Client: How does a small helical binder grip a patch that mixes exposed aromatic and aliphatic side chains with histidines, lysines and acids? My target is a fibronectin type-III domain-containing protein from Clostridium perfringens.

The target sequence is: MMMSALVMTVGLATKAQAKDFGMSLAPSNSWRYLTNAEDCRDTKDGNKPYGYINLNRIQDATSYYIKVKAVNSDGEDRSEPATVKQYDHAHILEHHMIKGHYYYLDLKNLNYTSNYVWTSGQFGWY

The starting minibinder, 64 residues long, is: MTPAEKLKAEYEATKNAISNSFYSYAEHLPPSSPERKRAVAVTNKKNRALYLEYLRKLKKILAQ

Structure prediction before any mutation:
Amino acid sequence: MMMSALVMTVGLATKAQAKDFGMSLAPSNSWRYLTNAEDCRDTKDGNKPYGYINLNRIQDATSYYIKVKAVNSDGEDRSEPATVKQYDHAHILEHHMIKGHYYYLDLKNLNYTSNYVWTSGQFGWY
Amino acid sequence: MTPAEKLKAEYEATKNAISNSFYSYAEHLPPSSPERKRAVAVTNKKNRALYLEYLRKLKKILAQ
Repeated sequence: MMMSALVMTVGLATKAQAKDFGMSLAPSNSWRYLTNAEDCRDTKDGNKPYGYINLNRIQDATSYYIKVKAVNSDGEDRSEPATVKQYDHAHILEHHMIKGHYYYLDLKNLNYTSNYVWTSGQFGWY
Repeated sequence: MTPAEKLKAEYEATKNAISNSFYSYAEHLPPSSPERKRAVAVTNKKNRALYLEYLRKLKKILAQ
């Protein structure tokens, strides 16, 4: 059910503040985001300076942590980076965003392994 | 309402209460203040614990 009690427009968005993401992270120490991946971006629709992430699953990992931040389309930070664990839910992410713009999840693999790590969950910018 | 549906509704209601309490508190704090950062950390810890407990209870229901 909805996180936010604020359905801004009647009959348009029913409870669509959460967006599903799925991303494979290379075994590297580099941040990754996809500028043209619609499933890793969302519009800043509300006025709160707090977004969230649900990290439902990290697969093929030796540790169950990643780093997360929000960036604009140019890859410039719009949140502080945070370490997020598998099963963190409604994990708050403070951000600095302009309403009406797209912002992207930027994820970093923290696993020491030669394997790609699959991550999935939900996020929203409020 | 099935037991799983009832559990989910209870989880969502508690999660929303925690979120609302955090927002009411945090809106009065300066950006980047230690108090605001601490409130975020405490809330994140609560939310993780709530979700893990929800998953534990859900597994019991689905094992029936």

Consultant: It has to cover the nonpolar surfaces while giving the polar groups partners. Every structure and binding change here comes from a computational model judging predicted interfaces, and none is measured.

On helix 1, binder Tyr11 hydrogen-bonds to target His89, while binder Lys15, Phe22 and Tyr23 between them cover target Ala90, Ile92, Tyr50 and Lys48. Helix 2 runs along the target's loop and strand residues from Lys85 to Glu94.

Client: What's T43S+Y51F likely to do to binding?

Consultant: Likely diminish it greatly. In the starting helix 2, Thr43 rests against target Ile92, and binder Tyr51 against target Tyr87 and His89. The edits remove just a methyl and a hydroxyl, yet the variant has no reliable placement on the target. Either loss could be responsible. The starting design remains the current lead.

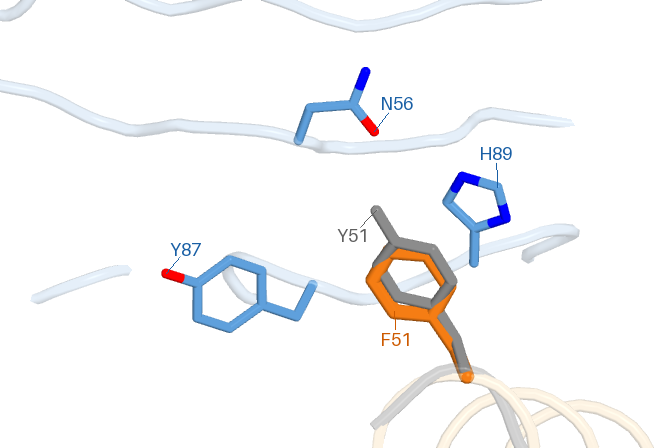
Y51F near target Asn56, Tyr87 and His89, with the variant overlaid on the earlier pose, the old side chain gray, the new one orange and target residues blue. Each close-up shows one of several predicted models, with close polar atoms joined by dashes; the text follows the consensus of the predictions, so the two can differ.

Client: Is binding worse or better with K8F+S19I?

Consultant: Better, by prediction, and this becomes the current lead. Both edits are in helix 1. Position 8 has no lasting target contact before or after, whereas Ile19 grazes target Ala90, which the serine does not. Extra nonpolar surface may help, but the binder also shifts, and neither edit can be credited alone.

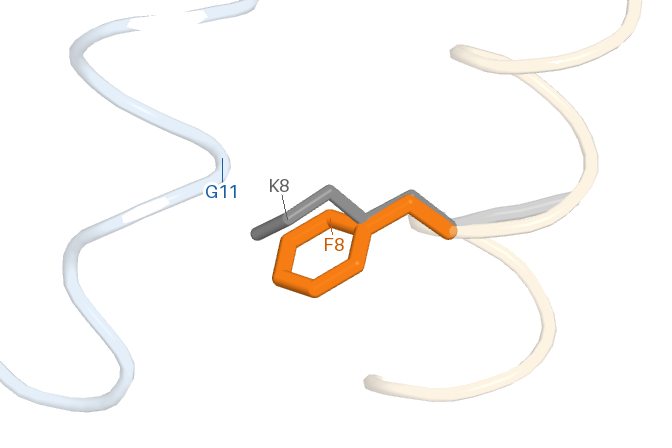
K8F near target Gly11, with the old binder overlaid on the new pose.

Client: How is the thermodynamic favorability of binding affected by L55E?

Consultant: It is predicted to go down. In the current lead, Leu55 on helix 2 lies against target Tyr87. Glutamate gives up that contact, probably because a carboxylate prefers water to an aromatic ring. The binder shifts and its Val40 reaches target Glu94, but that does not compensate. Leu55 stays.

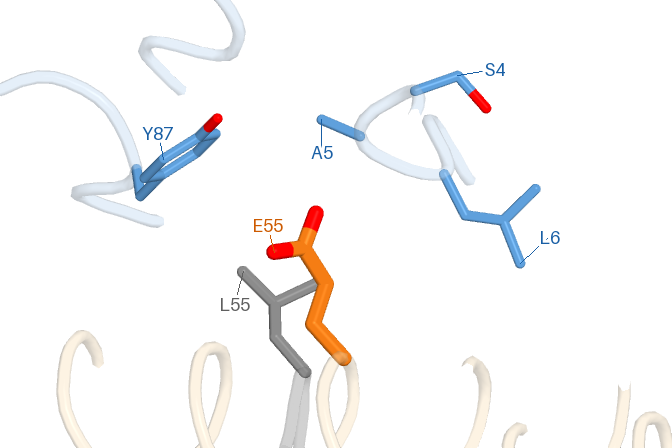
L55E near target Ser4, Ala5, Leu6 and Tyr87.

Client: Does E5I+N47F make this a weaker binder?

Consultant: Yes, far weaker in the model, with no dependable bound arrangement. Binder Glu5 on helix 1 has no regular partner, but Asn47 on helix 2 sits against target Ala90 and hydrogen-bonds to its backbone. Phenylalanine cannot make that bond, so it is the likelier cause. Neither edit is kept.

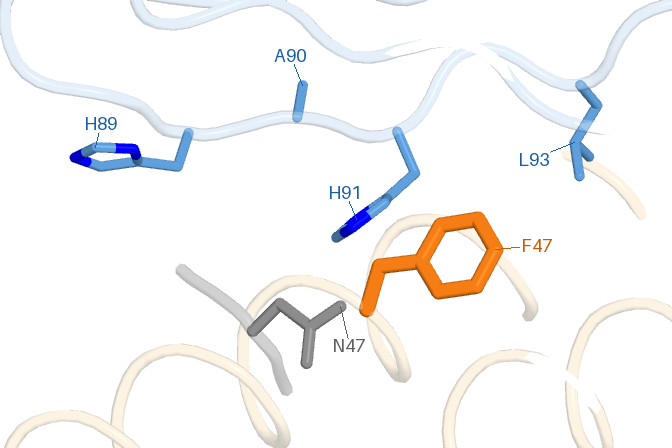
N47F near target His89, Ala90, His91 and Leu93.

Client: Does E5V+Y51L weaken or strengthen binding?

Consultant: It weakens predicted binding sharply, and the lead stands. Binder position 5 lies outside the interface, while Y51L replaces the ring against target Tyr87 and His89 with a shorter, branched group. Hydrophobicity alone may be insufficient there, though the complex is too uncertain to show what leucine does.

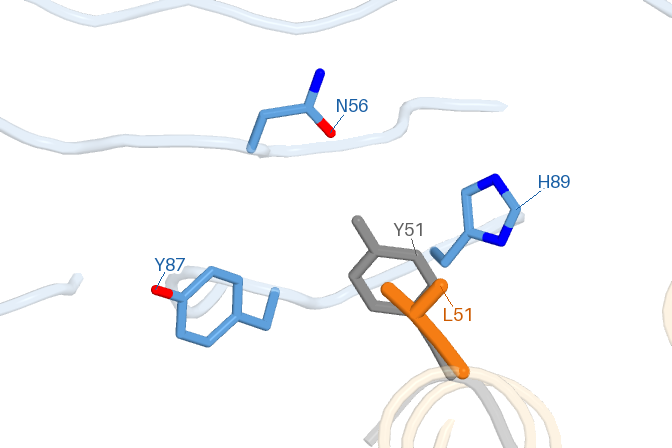
Y51L near target Asn56, Tyr87 and His89.

Client: What's R48V+Y51L likely to do?

Consultant: Likely diminish binding severely, so it is dropped. Binder Arg48 on helix 2 forms a salt bridge with target Asp88, hydrogen-bonds to the backbone of target Gln86, and lies against target Lys85 despite their like charges. Valine has neither the reach nor the polar groups for this. With the Tyr51 ring also gone, the binder probably loses much of its hold on that loop, and no clear pose emerges.

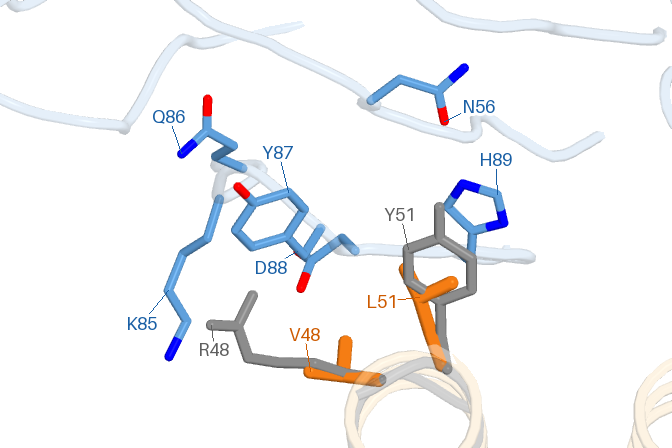
R48V+Y51L overlaid on the earlier pose, near target Lys85, Gln86, Tyr87, Asp88 and His89.

Client: Is binding worse or better with T43Y+N47R?

Consultant: Much worse, as modelled, and neither edit goes forward. Binder Thr43 and Asn47 are compact residues against target Ile92 and Ala90, respectively. Larger replacements may crowd the helix away and break the bond to the Ala90 backbone, but without a trustworthy pose that remains an inference.

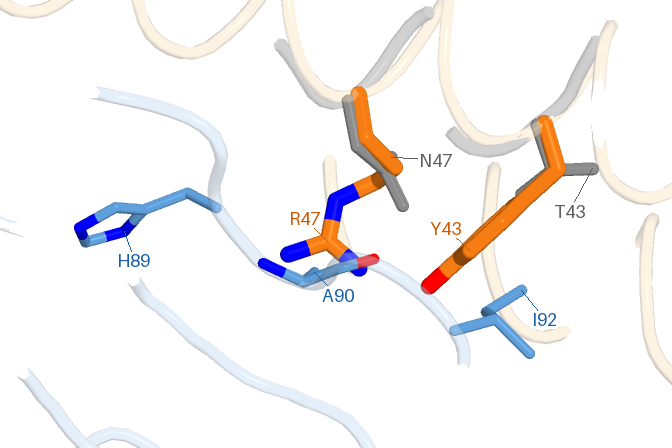
T43Y+N47R overlaid on the earlier pose, near target His89, Ala90 and Ile92.

Client: How does A26I+N47I affect the favorability of binding?

Consultant: The computed favorability falls steeply, leaving the lead unchanged. Binder Ala26 on helix 1 only brushes target Tyr50. Isoleucine at binder position 47 is near asparagine in size, but its side chain cannot hydrogen-bond to target Ala90. Like the other Asn47 replacements, it yields no convincing complex. That suggests the amide matters, although each comes with a second edit.

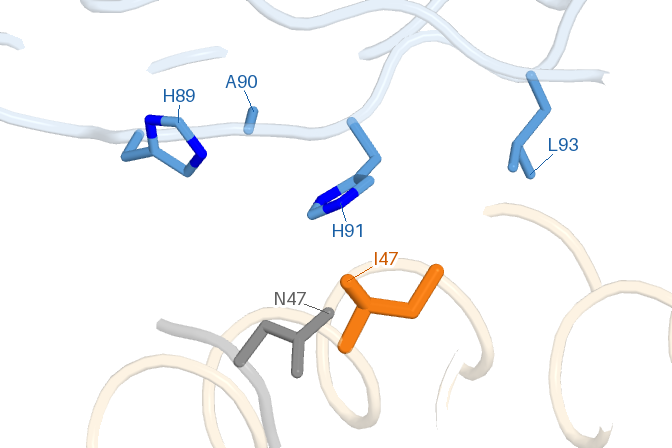
N47I near target His89, Ala90, His91 and Leu93.

Client: Does V40Y+N44Y make the binder weaker?

Consultant: Yes, it is expected to be far weaker, and is set aside. On helix 2, Val40 and Asn44 both touch target Ile92, and Asn44 hydrogen-bonds to target His91 and the Ile92 backbone. Two bulky rings probably cannot fit so close to the strand, and where the variant would sit is unresolved.

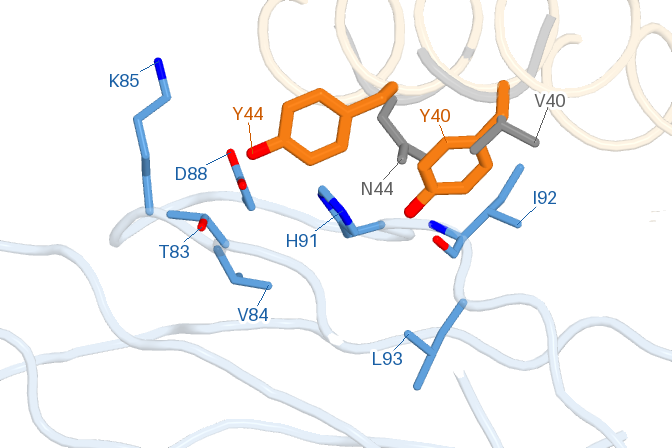
V40Y+N44Y overlaid on the earlier pose, near target Lys85, Asp88, His91 and Ile92.

Client: Does E12Q+V40L weaken or strengthen binding?

Consultant: It weakens it, by prediction. On helix 1, Gln12 loses the glutamate's faint contact with target Thr14. Binder Leu40 still meets target Ile92, but the pose moves. Binder Ile19 gains contact with target Tyr50 and Ile92, and binder Tyr23 hydrogen-bonds to target Glu94. In exchange, binder Phe22 leaves Tyr50 and Ile92, and binder Arg36 loses its hydrogen bond to Tyr50. The longer leucine may force an unfavorable trade. The lead stays as it is.

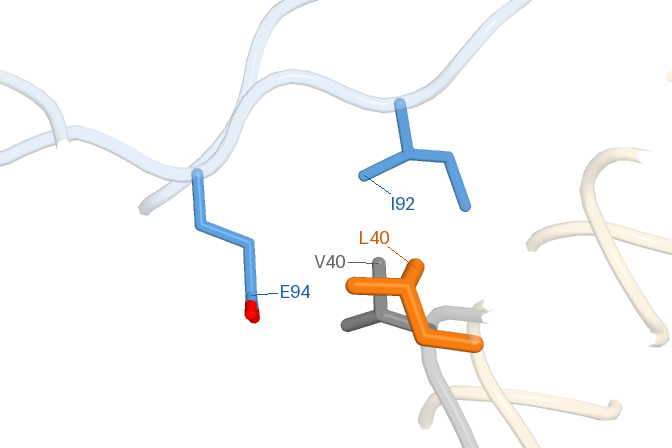
V40L near target Ile92 and Glu94.

Client: What's N44G likely to do to binding?

Consultant: Likely diminish it drastically, with no credible docking left. This single edit isolates binder Asn44. Glycine removes its packing and its hydrogen bonds to target His91 and the Ile92 backbone, and may also loosen the helix. Since the tyrosine variant fares badly too, a compact amide appears to be what suits this spot. Asn44 stays.

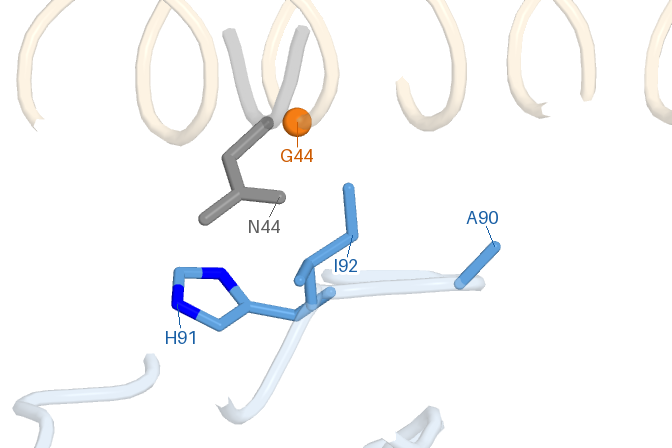
N44G near target Ala90, His91 and Ile92.

Client: Is binding worse or better with Y23D+S32G?

Consultant: Better in the model, and both edits join the current lead. Binder Tyr23 simply leans on target Lys48 and Tyr50, whereas Asp23 forms a salt bridge with the lysine and a hydrogen bond with the tyrosine. As the pose adjusts, binder Arg36 and Val40 settle against target Glu94, and Arg36 gives up its hydrogen bond to Tyr50. The charge pairing plausibly explains the gain. Binder loop position 32 stays off the target, though glycine there could contribute.

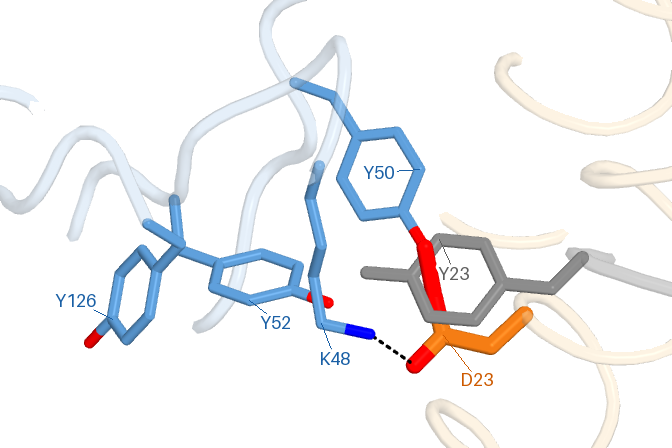
Y23D near target Lys48, Tyr50, Tyr52 and Tyr126.

Client: How is the favorability of binding affected by P31V?

Consultant: It is predicted to go up, making this the current lead. Position 31 is in the binder's connecting loop, and neither proline nor valine holds a target contact, so contacts do not explain the gain. Releasing proline's backbone constraint might help the helices settle.

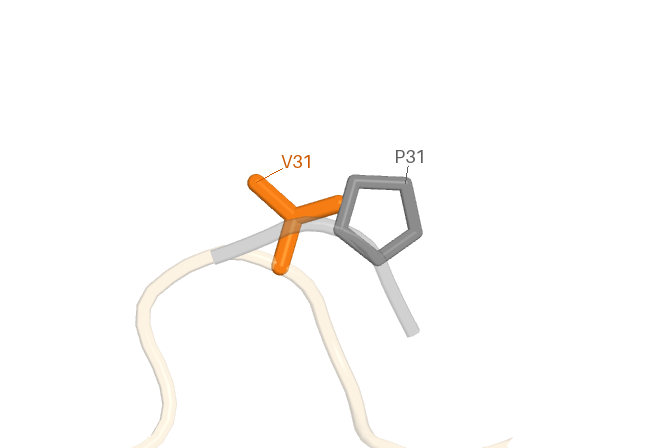
P31V, with no target residue close enough to be drawn.

Client: Does R36K+K57Q make this a weaker binder?

Consultant: Yes, weaker as computed, so it is not kept. On helix 2, Lys36 preserves arginine's packing and salt bridge with target Glu94, and position 57 has no stable contact either way. Elsewhere, binder Ile19 slips off target Ile92, and binder Asp23 stops packing against target Tyr50. Those losses may account for the decline.

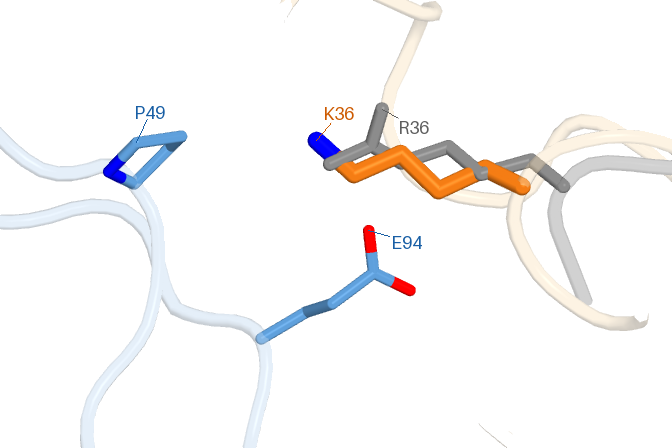
R36K near target Pro49 and Glu94.

Client: Does R36K alone weaken or strengthen binding?

Consultant: It weakens predicted binding, so K57Q is not needed for a loss. Here binder Lys36 touches target Glu94 without the salt bridge, and binder Ile19 again leaves target Ile92. Lysine falls behind with or without that bridge, which suggests arginine's reach or broad guanidinium group matters beyond its charge. Arg36 stays.

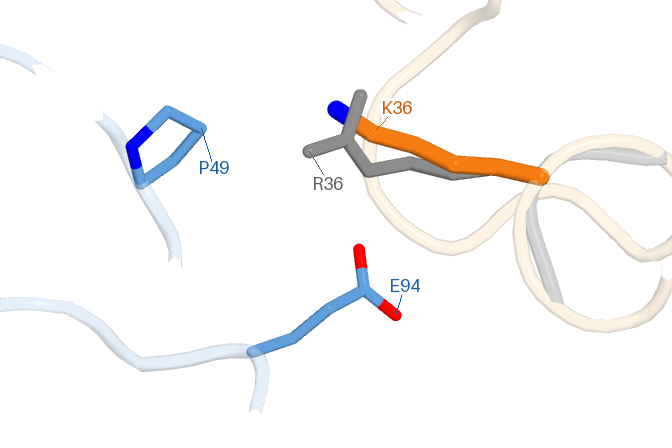
R36K near target Pro49 and Glu94, with the old binder overlaid on the new pose.

Client: What's P3K+K57R likely to do to binding?

Consultant: Likely little or nothing. Binder position 3 is early in helix 1 and position 57 late in helix 2, and neither engages the target before or after. The current lead is retained without them.

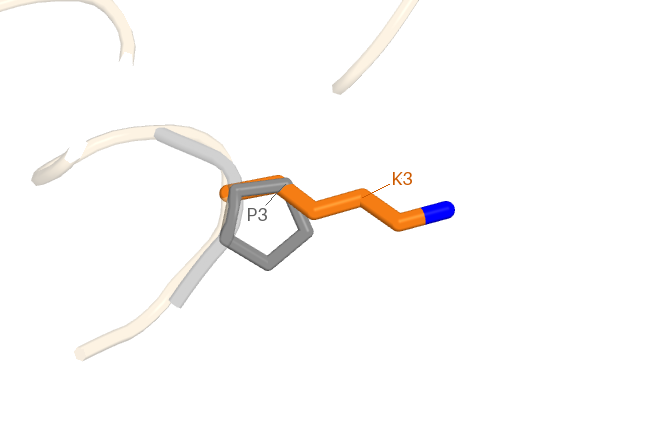
P3K, with the old binder overlaid on the new pose and no target residue near enough to draw.

Client: Is binding worse or better with R48K+Y51S?

Consultant: Far worse, by prediction, with no well-defined complex, so the lead holds. Lysine keeps binder Arg48's charge but may not reach both target Asp88 and the Gln86 backbone. Serine is too small to replace the ring against target Tyr87 and His89. Every variant that changes binder Tyr51 does badly, though none changes it alone.

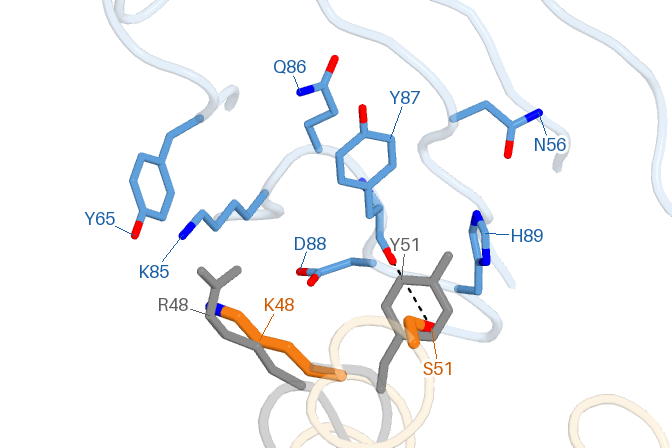
R48K+Y51S near target Lys85, Gln86, Tyr87, Asp88 and His89.

Client: How does N16D affect the favorability of binding?

Consultant: It is essentially unaffected in the model. The pose moves, but neither the amide nor the acid at this helix 1 position finds a lasting target partner. The edit is not carried forward.

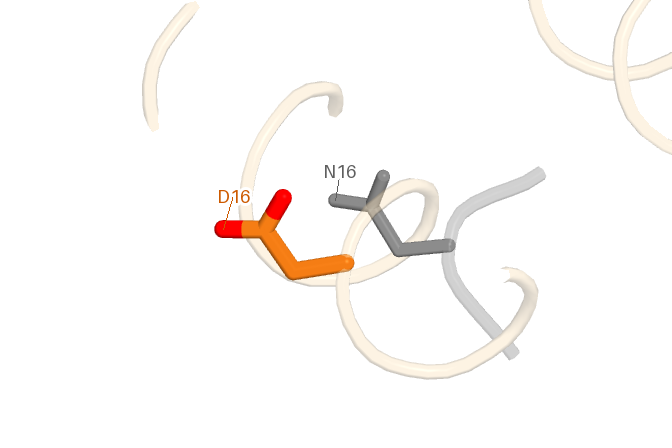
N16D, with no target residue close enough to be drawn.

Client: Which design comes out best overall?

Consultant: The one carrying K8F+S19I+Y23D+P31V+S32G. It is predicted to bind far better than the start, with a confidently modelled interface.

Its sequence is: MTPAEKLFAEYEATKNAIINSFDSYAEHLPVGSPERKRAVAVTNKKNRALYLEYLRKLKKILAQ

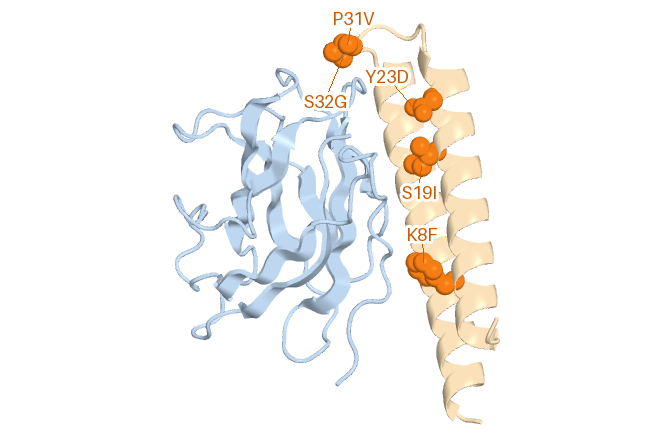
The whole final complex, with the target pale blue, the binder pale orange and side chains that differ from the start as orange spheres.

Client: So what does this target want from a binder?

Consultant: The predictions favor compact amides that reach its backbone: binder Asn44 at target His91 and Ile92, and binder Asn47 at target Ala90. The evidence is most direct for Asn44. Around them, they favor snug packing on target Ile92 from binder Ile19, Phe22, Val40 and Thr43, and cover for target Tyr87 from binder Tyr51, Leu52 and Leu55. Binder Tyr11 and Lys15 keep their contacts with target His89 and Ala90, but no variant tests them.

They also favor matched charges: binder Asp23 with target Lys48, binder Arg36 with target Glu94, and binder Arg48 with target Asp88. Away from the interface, valine is preferred to proline at binder position 31.

On the binder, the predictions argue against removing the Asn44 side chain, putting an acid at 55, or substituting lysine at 36. Less certainly, because the edits come in pairs, they argue against extra bulk at 40, 43 or 44, and against replacing Asn47, Arg48 or Tyr51.